The site on this target, a response regulator from Actinomycetota, poses a mixed chemical problem: nonpolar side chains lie among acidic and basic ones, so a binder must cover greasy surface while accommodating nearby charges. The binder is a nanobody, and both chains are numbered sequentially, without an antibody scheme. All structures are computed rather than measured, so every effect on binding is a prediction.

Target sequence: MNVLVADDDEDIRFVVSALLSRRGWSVTTTTSGEETIATLREASFDVLVLDQNMPPGSGLEVADDLRGRGDQTPIVLFTGFSATLDRARTESAGVVVMEKTDVTSLADEVAALGGV

Starting nanobody: EVQLQASGGGLVQAGGSLRLSCAASGRDAVVNSVAWFRQAPGKEREFVTAIKMSRGDASYTDSVKGRFTISRDNAKNTVYLEMNSLKPEDTAVYYCATRKNLLGGLSPRPEDYDYWGQGTQVTVSS

Backbone model:
Amino acid sequence: MNVLVADDDEDIRFVVSALLSRRGWSVTTTTSGEETIATLREASFDVLVLDQNMPPGSGLEVADDLRGRGDQTPIVLFTGFSATLDRARTESAGVVVMEKTDVTSLADEVAALGGV
Amino acid sequence: EVQLQASGGGLVQAGGSLRLSCAASGRDAVVNSVAWFRQAPGKEREFVTAIKMSRGDASYTDSVKGRFTISRDNAKNTVYLEMNSLKPEDTAVYYCATRKNLLGGLSPRPEDYDYWGQGTQVTVSS
Repeated sequence: MNVLVADDDEDIRFVVSALLSRRGWSVTTTTSGEETIATLREASFDVLVLDQNMPPGSGLEVADDLRGRGDQTPIVLFTGFSATLDRARTESAGVVVMEKTDVTSLADEVAALGGV
Repeated sequence: EVQLQASGGGLVQAGGSLRLSCAASGRDAVVNSVAWFRQAPGKEREFVTAIKMSRGDASYTDSVKGRFTISRDNAKNTVYLEMNSLKPEDTAVYYCATRKNLLGGLSPRPEDYDYWGQGTQVTVSS
């Protein structure tokens, strides 16, 4: 499995990469919404784990860019503030929302989305 | 669940050096904040040093600054404590510990740590 992890926080990138890599998965990291969009134009992944607030850009902006291009790659929106998210927008972007407090469950969710 | 194995203790003369290791294992074991504590006979467990595996930032109690160095090896999921210029006052059982909260910071309080290794004895003779 090949997973992209996008987050501007070094601790989050470290912890999530460690959890996913222990499953034997390949992990690529990015630090902003713009970097992630650029990366997704050059490479494909089985699952995306996206932070919402990663300027320049956001996780939902990345999702909208993908969905606008017809790309249906599974997305986990991995956020510390899910209560502030517009539910209609997250549903239309087709993302699964997870709280960062649930980080220990993330690998199981990624496995389910990637079909493993 | 995380299991910690502390090792490398022993008997050494004052002024000598020792290197302790703390290896993390277990199903899906990930550690981020790892600390060393020590407990001398008749005393309470006290903070020695801690490191963030992600950034390598370290914190030390005053009495060990300049003598002890903590480091990490993320590939081995292991933390090392280099102890130099050892004094008889450093004699204690040394414990490593980590936080269940992987996003938590470094803390000098033992109650903030959830997983504890077995201790390793360090004895410094004059």

Each design is built from and compared with the reference, the best design so far. Mutations always belong to the binder.

The first design combines G26->V in CDR1, where glycine has no steady contact, with S54->G in CDR2, where serine hydrogen-bonds to target D11 and lies against F14. With both mutations, the complex is predicted to form about as readily. Both new residues only graze the target, and a new hydrogen bond from binder N32 to target D11 may offset the lost one.

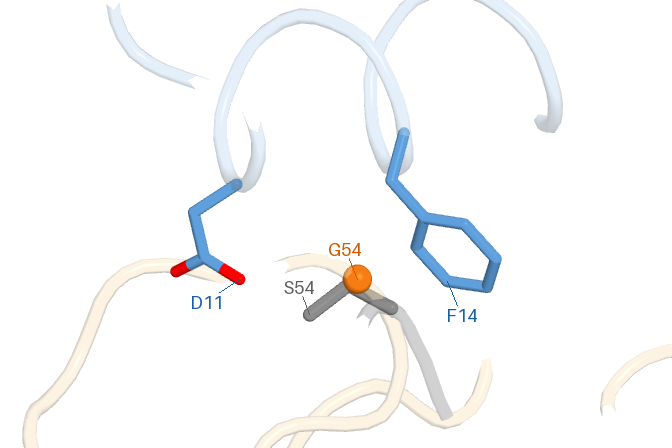
S54->G beside target D11 and F14, with the old side chain gray, the new residue orange and target residues blue. Dashes in these pictures mark polar contacts in a single prediction; only those that persist from model to model count as bonds in the text.

V30->E replaces a CDR1 valine resting on target A18 and L19. The model says this greatly weakens the interface. No reliable pose emerges, plausibly because burying a carboxylate against nonpolar side chains is costly.

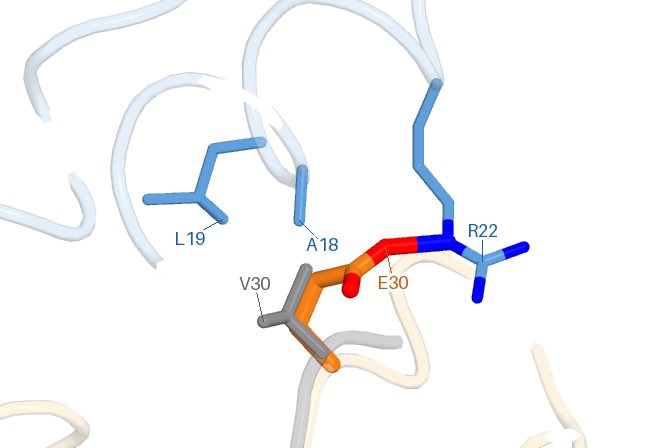
V30->E with target A18, L19 and R22.

S33->T alters a CDR1 serine with no steady target contact. Predicted binding is on par with the reference, and the mutation is not kept. Threonine likewise makes no lasting contact.

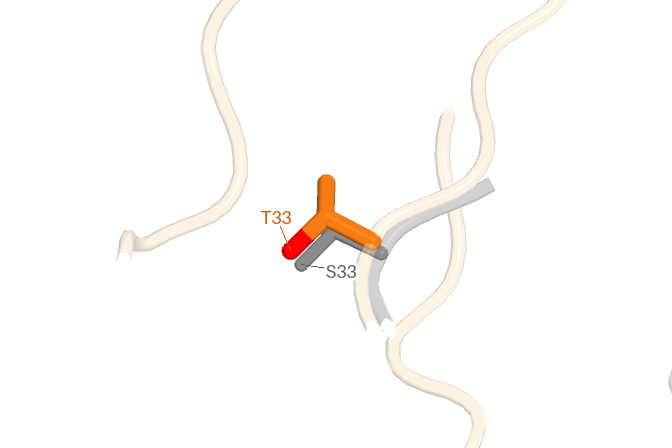
S33->T, with no target residue near enough to draw.

V31->T changes a CDR1 valine that just brushes target F14. With this mutation, the complex is expected to form more readily, and the design becomes the reference. Threonine only grazes target V15, but the pose shifts. Binder R27 gains a salt bridge to target D108 while approaching the like-charged R23, and binder D28 settles on target L19. Binder A29, R55 and L103 lose contacts with target R22, D9 and I12, respectively. The benefit probably comes from this rearrangement, which threonine's own contacts do not explain.

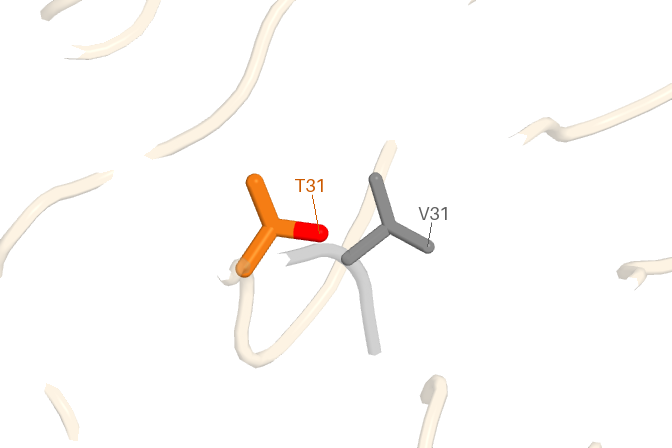
V31->T, with no target residue within drawing range.

R27->K and L103->P are made together. In CDR1, R27 pairs with target D108, leans on R23 and makes a backbone hydrogen bond to R22; in CDR3, L103 covers target G80 and K100. The model indicates a much weaker interface. It finds no dependable pose. Lysine's shorter reach or proline's backbone constraint could be responsible, and the two cannot be separated.

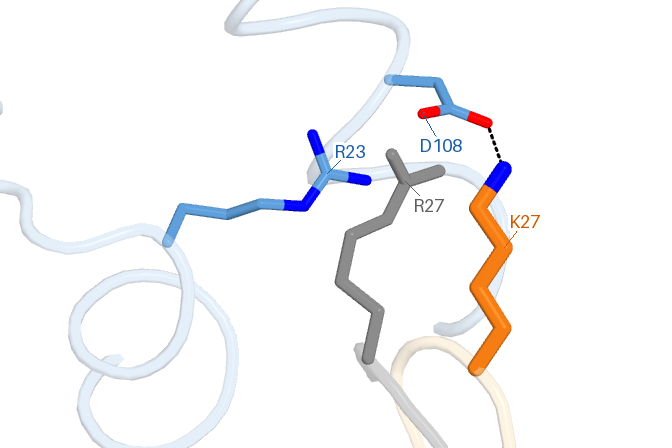
R27->K with target R23 and D108.

K100->F replaces the binder's own K100, a CDR3 lysine that forms a salt bridge with target D102, touches T104 and shares a backbone hydrogen bond with V103. This design is predicted to bind more loosely than the reference. Phenylalanine contacts target V103 and T104, but both polar links disappear, and binder N32 leaves target V15. Nonpolar contact apparently cannot repay those losses.

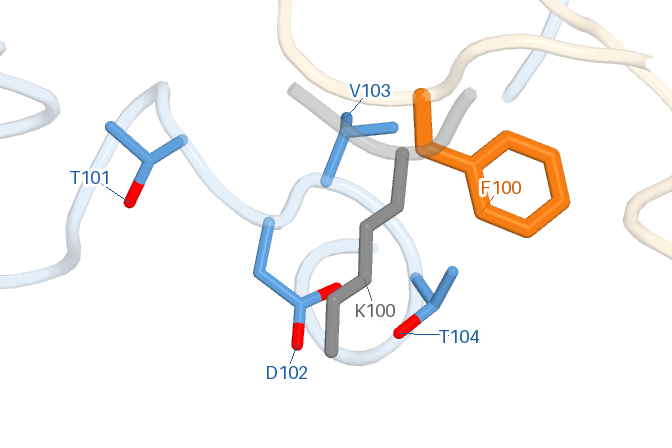
K100->F with target T101, D102, V103 and T104.

The next design pairs R55->Y with L102->T. CDR2 residue R55 forms a salt bridge with target E10, while CDR3 residue L102 nestles among target I12, V15, F78 and V103 and bonds backbone to backbone with target K100. If both are mutated, the complex is predicted to form far less readily. The pose becomes uncertain. Losing the charge pair, placing a small polar residue in a hydrophobic pocket, or both could account for this.

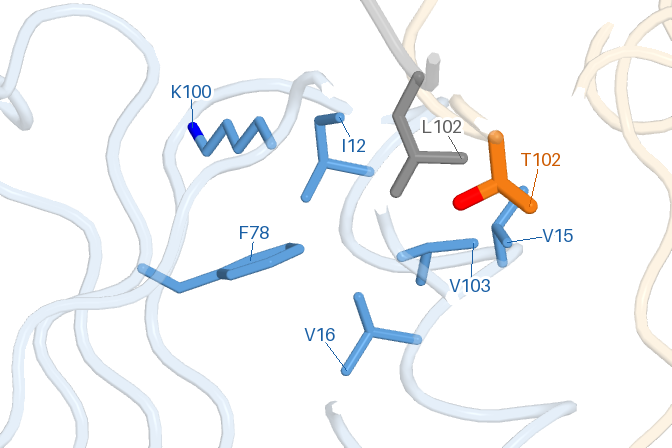
L102->T laid onto the reference pose, with target I12, V15, V16, F78, K100 and V103.

K100->H exchanges the binder lysine that engages target D102, V103 and T104. According to the model, the interface weakens sharply. Histidine retains only the T104 contact, and binder N32 leaves target V15, although binder L102 gains contact with target K100. Shorter and mostly neutral, histidine probably cannot replace the lysine's charge pair.

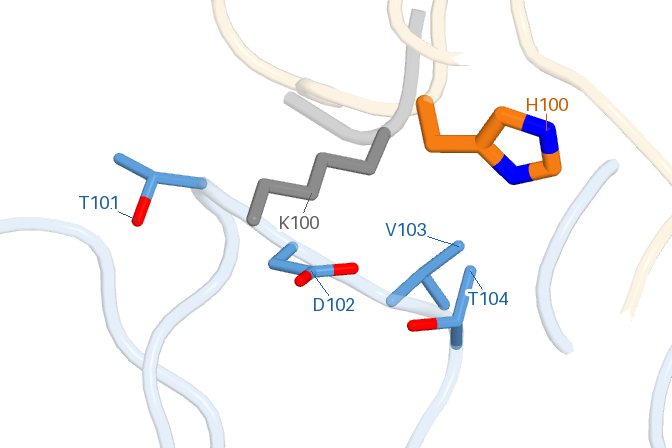
K100->H with target T101, D102, V103 and T104.

S54->L removes the CDR2 hydroxyl that hydrogen-bonds to target D11 beside F14. Predicted binding is tighter than that of the reference, and the mutation is carried forward. Leucine spreads across target E10, D11 and F14, while binder R55 gives up some contact with E10. Covering the aromatic ring and the carbon stems of the acids seems to outweigh the hydrogen bond.

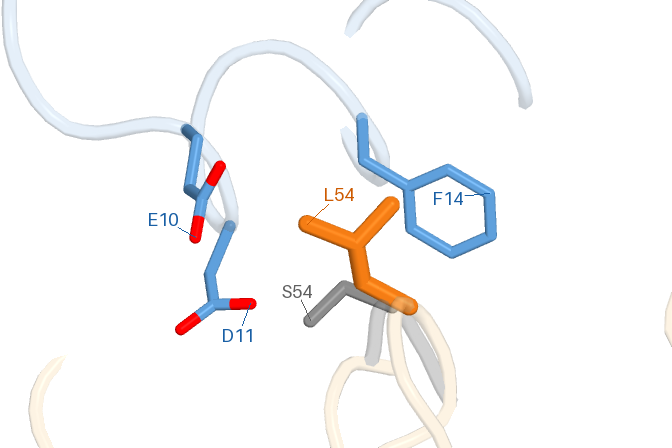
S54->L with target E10, D11 and F14.

D28->S is combined with L54->H. In CDR1, D28 touches target L19 and pairs with R23, close to the like-charged D108; binder L54 covers target E10, D11 and F14. With these mutations, the complex is expected to form far less readily. S28 hydrogen-bonds to the backbone of target T104, and H54 keeps leucine's neighbors. However, the R23 salt bridge is gone, binder G26 and R27 lose their backbone bonds to target R22, and binder L102 leaves target V15. Disturbed CDR1 anchoring is a plausible cause, though neither mutation is isolated.

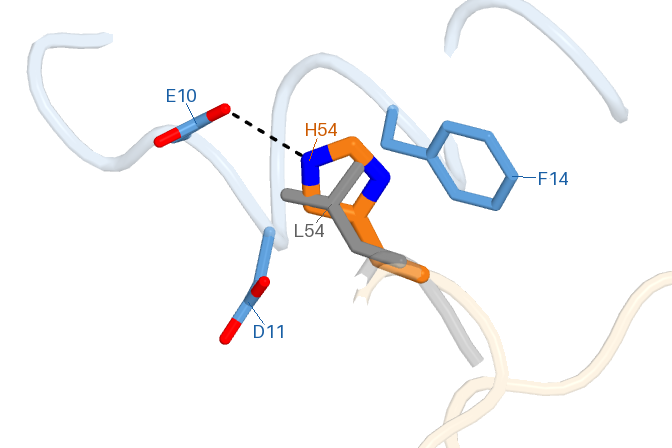
L54->H with target E10, D11 and F14.

S33->T returns alongside Y115->L. Binder S33 has no steady contact, whereas Y115 in CDR3 hydrogen-bonds to target T104. The model says the pair strengthens the interface, and both enter the reference. Neither new residue steadily touches the target, but binder K100 gains contact with target T104. Removing the tyrosine may let the lysine settle, and S33->T alone made little difference earlier, but Y115->L is not tested by itself.

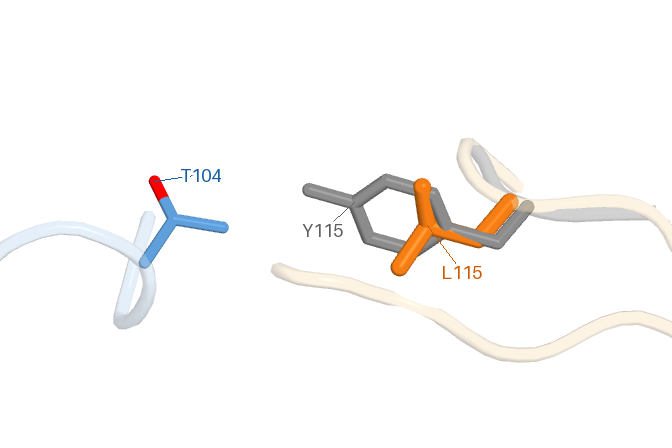
Y115->L with target T104.

N32->E changes a CDR1 asparagine lying against target V15. This design is predicted to be far looser than the reference. Glutamate keeps that contact but also reaches target D11, where like charges probably repel. Binder L102 loses target V15, while binder M53 gains target F14.

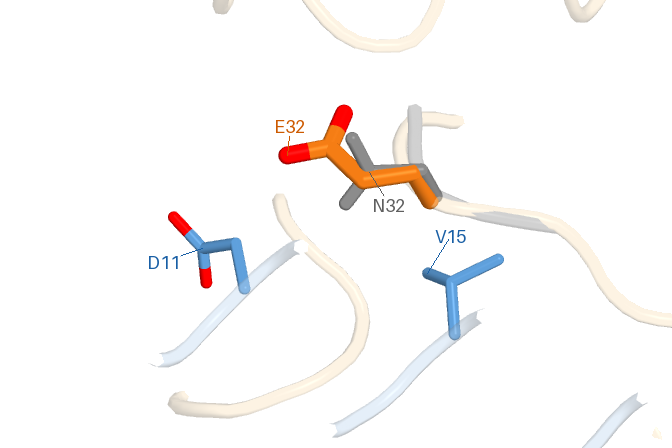
N32->E with target D11 and V15.

V30->N replaces the valine that now contacts target V15, A18, L19 and R22. With asparagine here, the complex is predicted to form far less readily. No convincing pose is found. As with glutamate, a polar group seems poorly suited to this largely hydrophobic helix face.

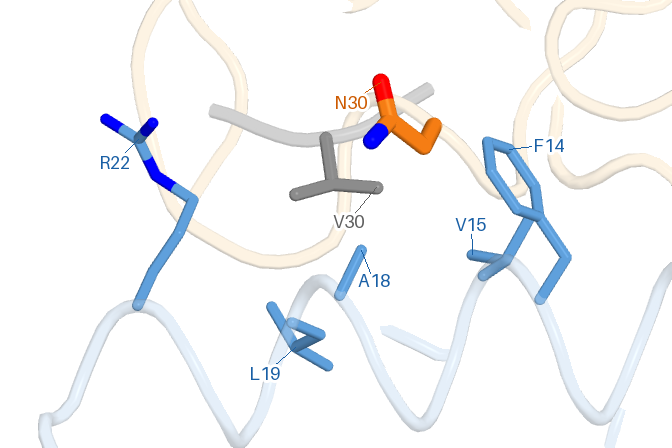
V30->N laid onto the reference pose, with target F14, V15, A18, L19 and R22.

R27->N removes the arginine linking CDR1 to target R22, R23 and D108. The modeled interface is greatly weakened. Asparagine merely rests on R23, without the salt bridge or the backbone hydrogen bond. Arginine's length and charge appear to be worth any repulsion from R23.

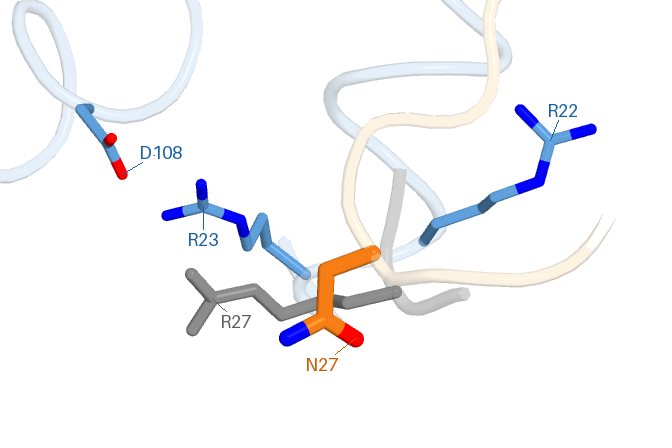
R27->N with target R22, R23 and D108.

L54->P alters the CDR2 leucine spanning target E10, D11 and F14. Computed binding is looser than for the reference. Proline keeps D11 and F14 but misses E10. Binder M53 gains target F14 and V15, while binder N74 and V30 lose them, respectively. Shorter reach and a stiffer loop may both contribute.

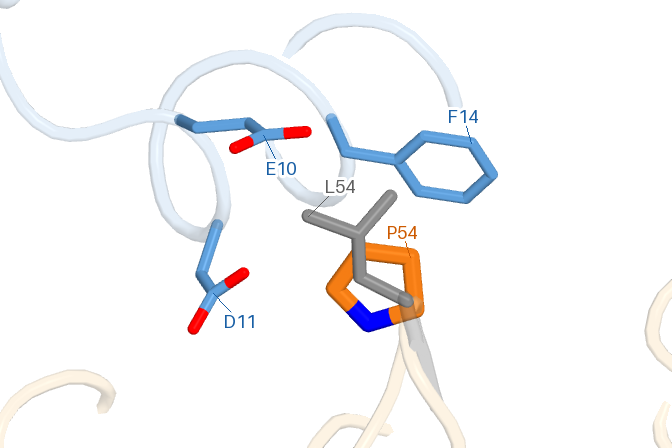
L54->P with target E10, D11 and F14.

N32->D converts the amide resting on target V15 into an acid. After this mutation, the complex is expected to form less readily. Aspartate still touches V15, but binder L102 no longer does. The penalty is milder than with glutamate, perhaps because the shorter chain holds its charge farther from target D11.

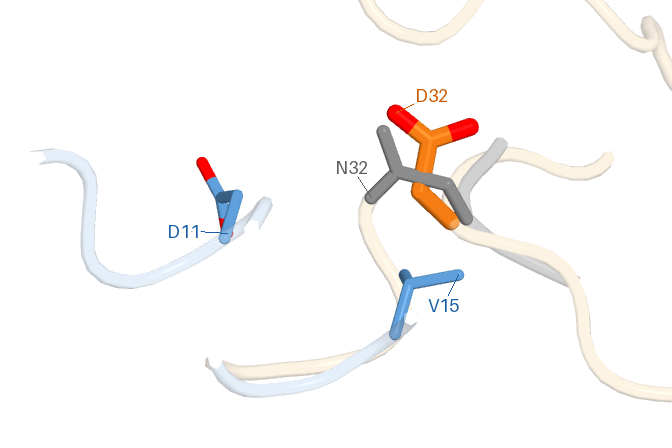
N32->D with target D11 and V15.

The best design overall carries V31->T, S33->T, S54->L and Y115->L. It is predicted to bind far better than the starting nanobody, and its interface is modeled with confidence.

Final nanobody: EVQLQASGGGLVQAGGSLRLSCAASGRDAVTNTVAWFRQAPGKEREFVTAIKMLRGDASYTDSVKGRFTISRDNAKNTVYLEMNSLKPEDTAVYYCATRKNLLGGLSPRPEDYDLWGQGTQVTVSS

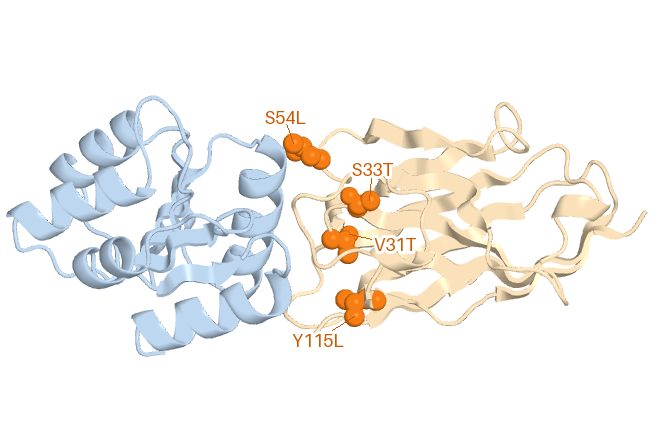
The final complex, with the target pale blue, the binder pale orange and side chains that differ from the start as orange spheres.

For this target, the predictions favor hydrophobic contacts bordered by matched charges. Binder V30 and L54 supply aliphatic side chains along the target helix bearing F14, V15, A18 and L19. Binder L102 fills the pocket at target F78 and binder L103 covers target G80 and K100, although neither leucine is mutated alone. Long, positive side chains are favored at binder positions 27 and 100, facing target D108 and D102. Binder D28, K52 and R55 add modeled salt bridges to target R23, D11 and E10, respectively, and backbone hydrogen bonds hold CDR1 and CDR3 in place. Away from direct contact, the predictions prefer binder T31 and the pairing of T33 with L115. They disfavor polar residues at binder position 30, acids at 32, proline at 54, and loss of the positive charge at 27 or 100.